The starting design is a 64-residue minibinder with three helices and a short strand, set against an IrrE N-terminal-like domain-containing protein from Citricoccus.

Target sequence: MPERIAAALGIPVLAARLPINLAGVTDGSRIWVDDRLTEVERRCAIAHELVHIDAGHTHHQPPKIETWVRRQAAEWLIPWEALWRHRHVVNLHELADHLEVTHPVLLDRLHHLTDHQKHQLAEGLAP

Starting binder sequence: MTDEEYRKLASTGYDEDDDEIDALENEVQRELGYDGAGSEELQEERRRRRERRRRRRELRRRSQ

Folding the sequences together gives this model.
Amino acid sequence: MPERIAAALGIPVLAARLPINLAGVTDGSRIWVDDRLTEVERRCAIAHELVHIDAGHTHHQPPKIETWVRRQAAEWLIPWEALWRHRHVVNLHELADHLEVTHPVLLDRLHHLTDHQKHQLAEGLAP
Amino acid sequence: MTDEEYRKLASTGYDEDDDEIDALENEVQRELGYDGAGSEELQEERRRRRERRRRRRELRRRSQ
């Protein structure tokens, strides 16, 4: 889905050998993804860069802004309805596989839930 | 484009902070009851992620 959104917006997604700690980058107009990513890693990287682009970022951002970007990407990739549908899956790595996201993205999503949402998931009750 | 030019752009990193990820995982397990360490295989995976990140940091230092 993130790759289709980039295409619909006319944002090229290019594969490149990125520096060792970078999974994706954007100059605000194009996205480069590291050519060593799995499909799930690529999906998450494109989503993250699209959040940067939507926010108008063209350069490296400070840590607080990066935390905000990670939160936006995780919430976009993992809607509440998807978490609710899979609430019975208690193993975090299995859950991330079902949601088609990386483990860190799942952690970002869960970390930023409201107290009400955390309560709902912990009890396994209906919406 | 050079490595330095890429590093100036807005970006997504590979798991850069092992301690932060482990702390988030522990918090999520504690607050919500998820099982992140339910098997020896999962504990091995956490150790392997840390080792991969450590090796990446070493390679980065050598390439500087």

The binder's first helix lies over target L18, P19 and W32, and its strand pairs with target A23 and G24, close to H48 and E49. Its second helix rests on target L107, L110 and K118, and its third reaches target H93 and I20. All structures and binding effects described here are computed, and none is measured. Mutations always refer to the binder, and each variant is compared with its parent, the best design up to that point.

Binding to the target under R7->M, I21->M and L24->I is predicted to be preserved. Binder M7 keeps the arginine's contact with target P19 and adds L22, while binder M21 settles onto target P104 and L107, which the isoleucine only grazes. Binder I24 meets the same target residues as the leucine, L107 and H111. The added packing brings no net benefit, and the starting design remains the parent.

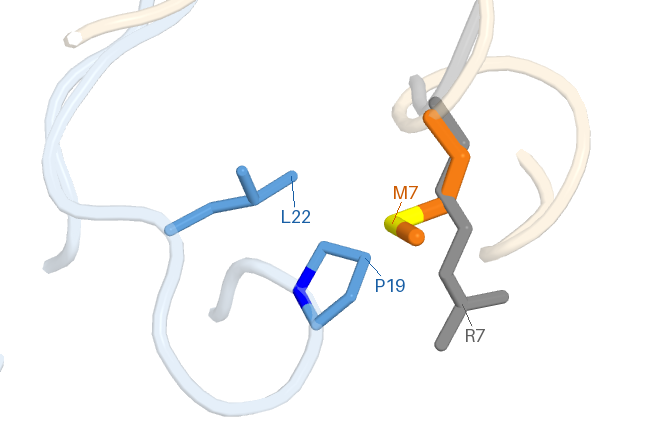
R7->M beside target P19 and L22, with the old side chain in gray, the new one in orange and the target's residues in blue. Throughout, dashed lines are the polar contacts of just the one model drawn; the text counts only contacts that most of the models share.

With V28->I, the modelled hold of the binder on the target is unchanged. The extra carbon reaches target H111 in addition to L107 and L110, while binder E25 loses its packing on target H103. This nonpolar patch seems to accept either branched side chain, and valine stays.

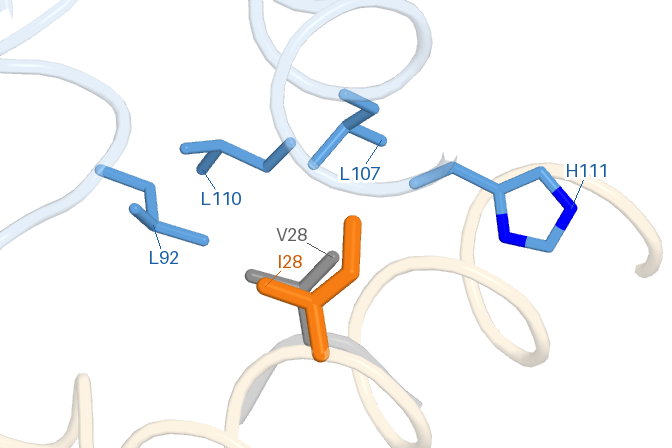
V28->I with target L92, L107, L110 and H111.

By the model's reckoning, the variant with Y6->M, E25->I and D35->V is a weaker binder than the parent. It cannot be placed on the target with confidence, so its contacts are unknown. In the parent, binder Y6 covers target L18, P19, V25 and W32, binder E25 lies on target H103 and L107, and binder D35 makes a backbone hydrogen bond with target V90. Any of these sites could be responsible, and the set is dropped.

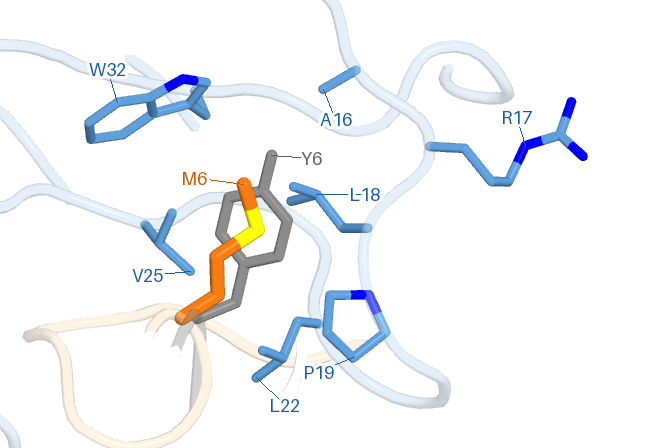
Y6->M with target L18, P19, V25, W32 and their neighbours.

The T12->F substitution is predicted to be neutral with respect to affinity for the target. The strand still pairs with target A23 and G24. The threonine's side-chain hydrogen bond to target E49 disappears, and the ring adds packing on target A45. Nonpolar contact may compensate for the lost bond, but without a gain the parent is retained.

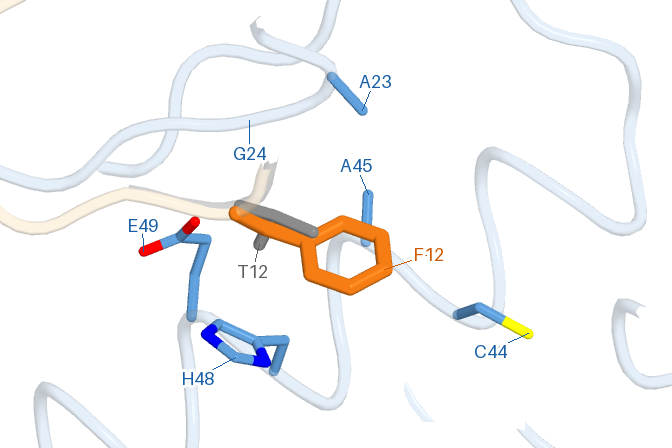
T12->F with target A23, G24, A45, H48 and E49.

For A10->M, L32->F and R56->K together, the prediction is that binding is down. Binder A10 touches target H52 and makes a backbone hydrogen bond with T26, whereas the methionine gives up both and lies against target H60. Binder F32 trades target L110 for L113 and L121, and binder K56 only brushes target I20 and N21. The lost backbone bond is a plausible cause, though the three changes cannot be separated, and none is kept.

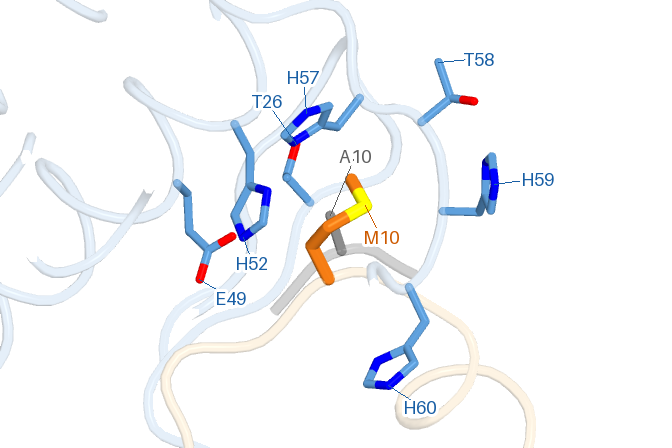
A10->M with target T26, H52, H60 and nearby residues.

Binding under Y14->L is predicted to improve. The leucine retains the backbone bond with target N21 and the packing on N21, L22 and A23, but gives up the tyrosine's contact with target L37 and hydrogen bond to D34. Elsewhere, binder T12, V28 and L32 gain packing on target A45, H111 and L121 respectively, while binder Y34 and D35 lose contacts. The smaller side chain may let the binder seat differently. This variant becomes the parent.

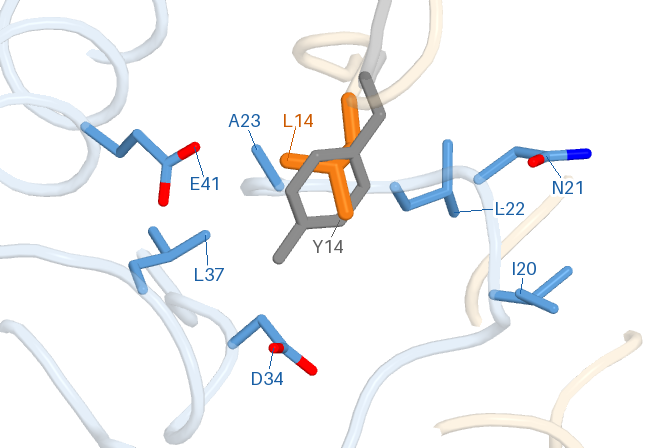
Y14->L with target N21, L22, A23, D34 and L37.

With E45->S, the computed hold on the target loosens. In the new parent, the glutamate hydrogen-bonds to target N91 and lies against H93. Serine, probably too short to span the gap, loses the bond and scarcely reaches target H93. The glutamate stays.

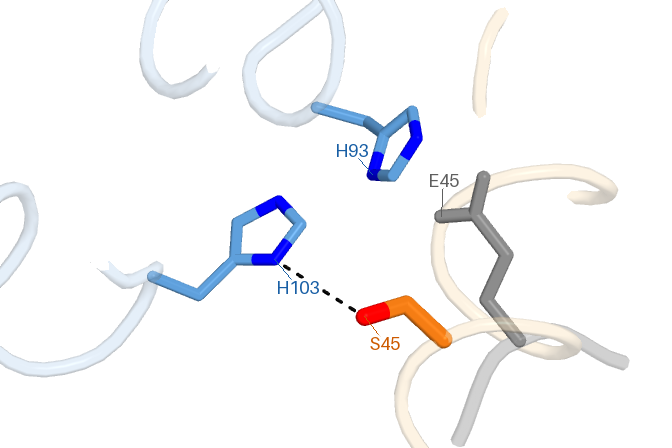
E45->S near target H93 and H103, with the old binder laid onto the new pose.

The model judges the variant with A10->L, G13->R and E45->Y a much weaker binder than the parent, and finds no reliable pose for it. Each mutation adds bulk: at the binder alanine beside target T26 and H52, at the strand glycine near target N21 and A23, and at the glutamate that bonds to target N91. Crowding is possible, but no single change can be blamed, and all are discarded.

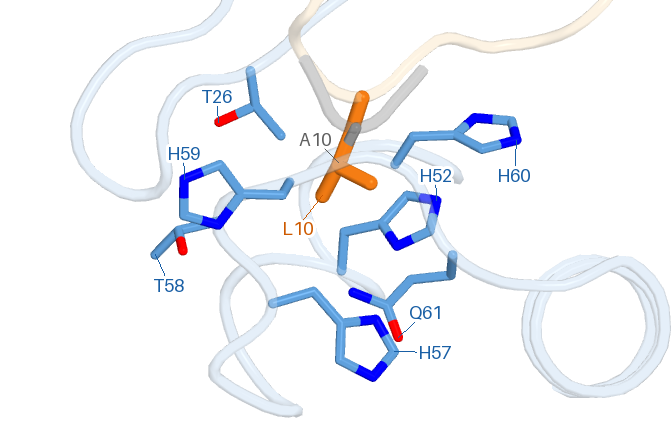
A10->L with target T26, H52 and H57 through Q61.

The R61->K substitution is expected to leave affinity about the same. The lysine rests on target I20, which the arginine hardly touches, and the positive charge is conserved. This peripheral contact appears to matter little, and the parent stands.

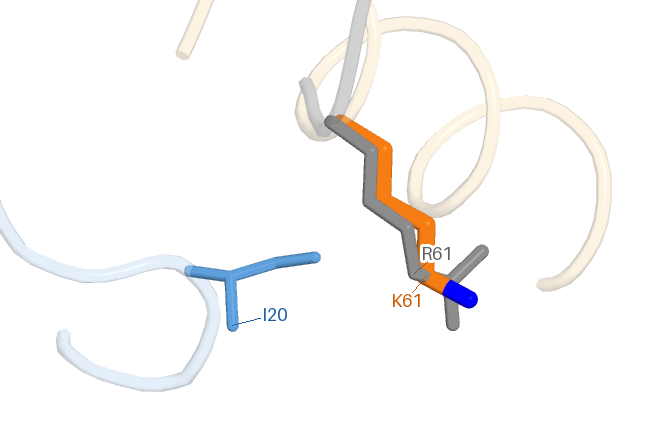
R61->K beside target I20.

The computed call for R7->F is that binding is down. Like the methionine tried earlier, phenylalanine touches target L22 as well as P19. However, binder Y6 comes away from target W32, and binder E45 from target H93. The rigid ring may shift the pose at a cost that its own packing does not repay. Arginine is retained.

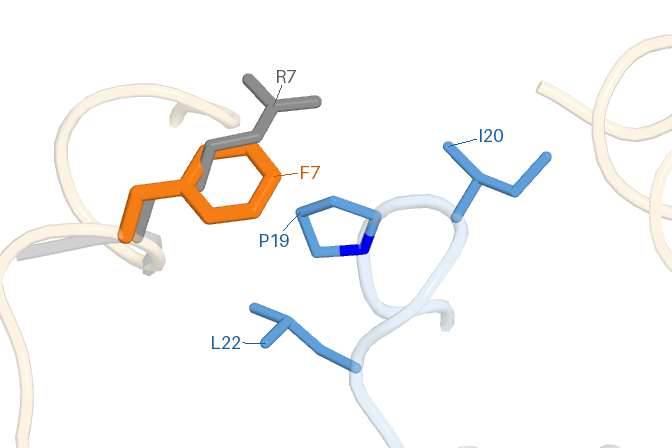
R7->F with target P19, I20 and L22.

Binding under D15->N is predicted to be impaired. The aspartate only skims target I20 and N21, and the asparagine makes no lasting contact. Such slight contacts do not explain the result, although the negative charge could matter to the binder's own loop. The mutation is not adopted.

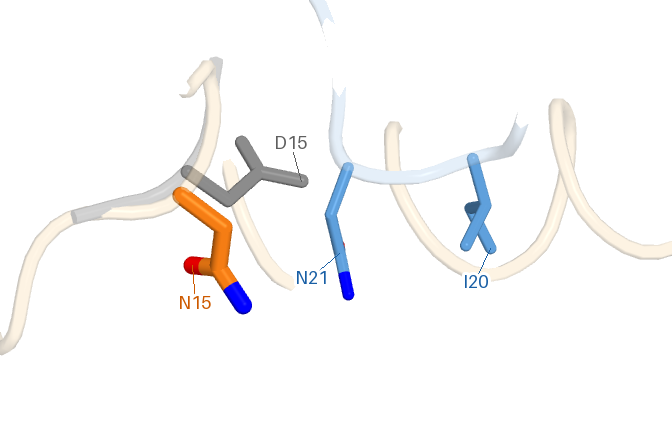
D15->N near target I20 and N21.

With R60->V, the binder's hold is expected to loosen. The arginine hydrogen-bonds to the backbone of target I20 and forms a salt bridge with target D34, despite the like charge of target R36 nearby. Valine keeps only the packing on target I20 and R36. Binder R56 takes over the bridge to target D34, apparently without making up the loss, so binder R60 stays.

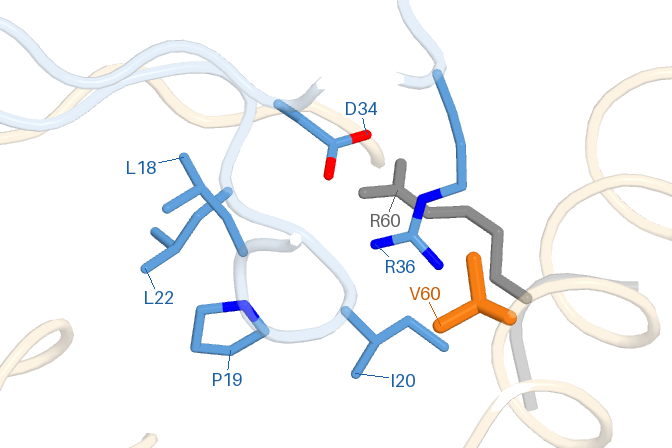
R60->V with target I20, D34, R36 and their neighbours.

In the model, the D3->N variant is as good a binder as the parent. Both side chains lie against target P19, a contact that should depend more on their similar shape than on charge. The parent is unchanged.

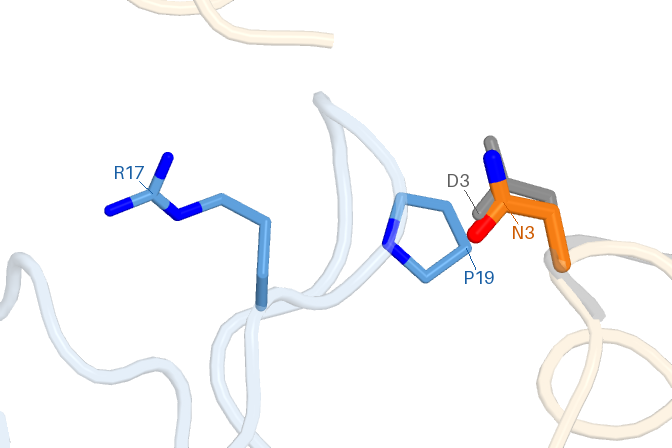
D3->N with target R17 and P19.

The A10->Y substitution greatly reduces predicted affinity. The tyrosine abandons the alanine's backbone bond with target T26 and its packing on H52, engaging target L22 and H60 instead. Its neighbour, binder L9, loses target V25, W32 and a backbone bond with H60. As a lone change, this suggests that a large side chain here displaces the loop leading into the strand. It is rejected.

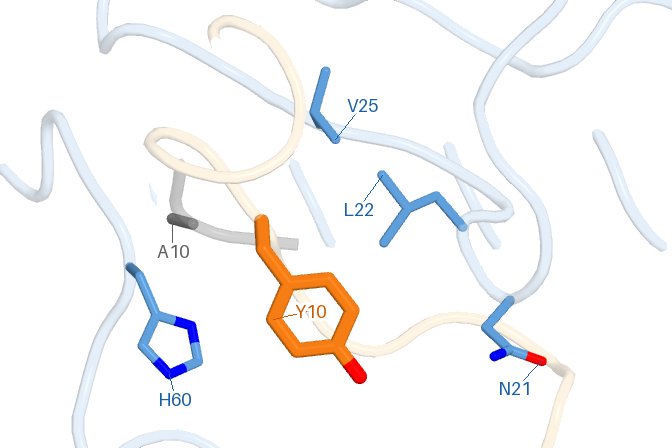
A10->Y with target N21, L22, V25 and H60, with the old binder laid onto the new pose.

For T12->H, the model's call is that binding is sharply down. Strand pairing survives, but the side chain exchanges its hydrogen bond to target E49 for one to H48 and stops packing on G24. Farther away, binder R56 and R60 lose their salt bridges with target E41 and D34. Since phenylalanine is tolerated in the starting design, size alone is an unlikely cause, and a polar ring may be harder to bury here. Threonine remains.

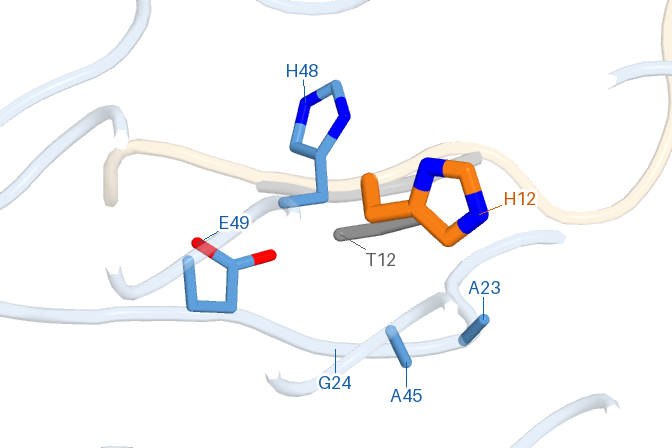
T12->H with target A23, G24, A45, H48 and E49.

Modelled binding under I21->T is impaired. The isoleucine lightly touches target H103, P104 and L107, and the smaller, more polar threonine no longer reaches P104. Even loose nonpolar cover may be useful on this surface, though the contact evidence is thin. Isoleucine is kept.

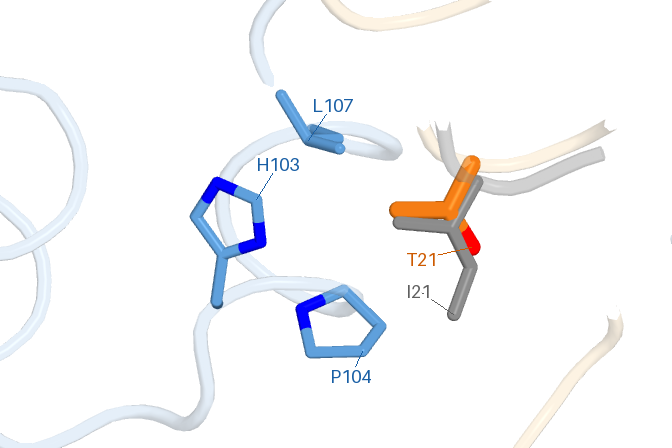
I21->T with target H103, P104 and L107.

With A10->P, S11->T and D35->P, the predicted hold tightens. Binder P10 preserves the backbone bond with target T26 and nestles against T26, H52, H57, T58 and H59. Binder T11 loses the serine's backbone bond to target H52 but adds packing on L22 and V25, and binder P35 meets target V90, where the parent's aspartate makes no steady contact. The prolines may also stiffen their loops. The first helix loses some packing on target W32 and P19, and the net gain cannot be assigned to one mutation. All three pass into the new parent.

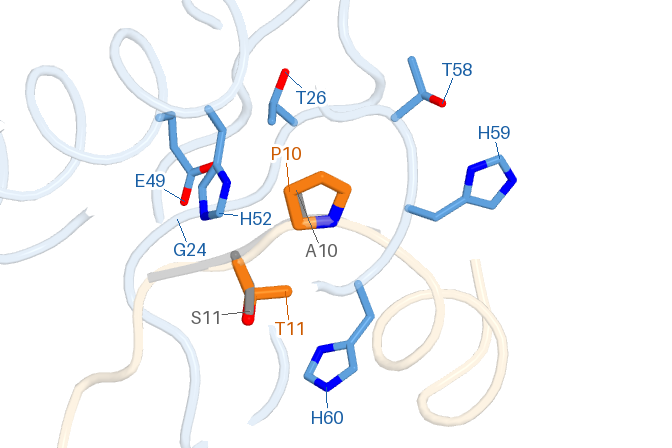
A10->P and S11->T with target G24, T26, E49, H52 and T58 through H60.

By the model's estimate, the T12->I variant is a stronger binder than its parent. Isoleucine keeps the threonine's backbone bonds and its packing on target A23, G24, A45 and H48, giving up the side-chain bond to E49. Binder R49 and Q64 also gain hydrogen bonds to target H93 and R36 respectively. Isoleucine shares threonine's strand-favoring branched shape, and its greater hydrophobicity probably suits the site. The mutation is carried forward.

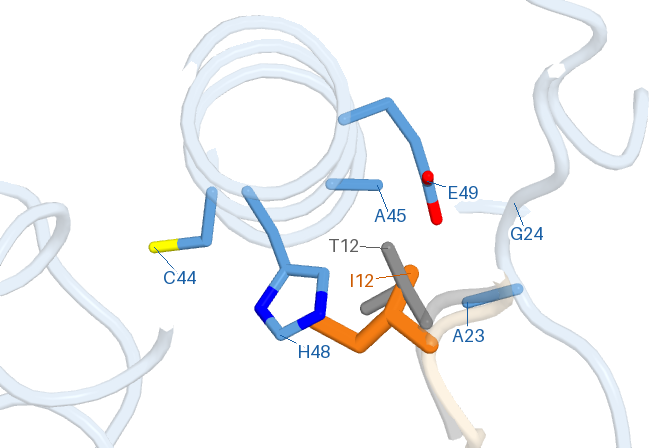
T12->I with target A23, G24, A45, H48 and E49.

This variant is the best overall, combining A10->P, S11->T, T12->I, Y14->L and D35->P. Its interface is modelled with confidence, and it is predicted to bind far better than the starting design.

Final binder sequence: MTDEEYRKLPTIGLDEDDDEIDALENEVQRELGYPGAGSEELQEERRRRRERRRRRRELRRRSQ

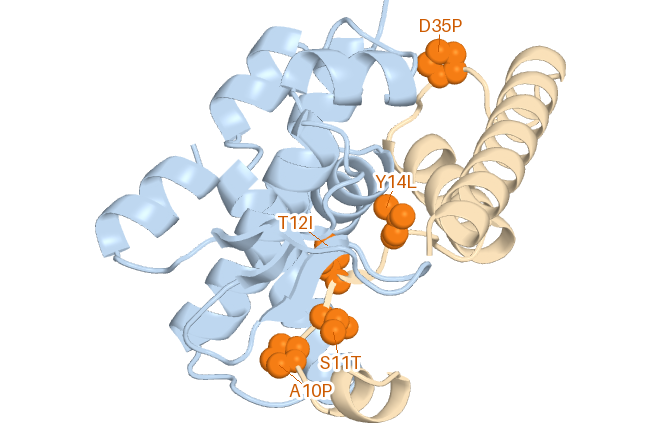
The final complex, with the target in pale blue, the binder in pale orange and the side chains that differ from the start as orange spheres.

For this target, the predictions favor a binder whose residues 10 to 14 make backbone bonds along target N21 to T26. Position 10 suits a compact residue beside target H52, with proline succeeding in the company of T11 and P35. Position 12 does best with a branched nonpolar side chain against target A45 and H48, and position 14 prefers leucine to tyrosine. Nonpolar binder residues 21, 24, 28 and 32 cover target P104, L107, L110 and H111, where modest changes in shape bring no predicted gain. On the third helix, long charged side chains are favored: binder E45 reaching target N91, and binder R60 reaching target D34 and the I20 backbone. The predictions argue against bulk at binder position 10, histidine at 12, phenylalanine at 7, asparagine at 15, threonine at 21, and short side chains at 45 or 60.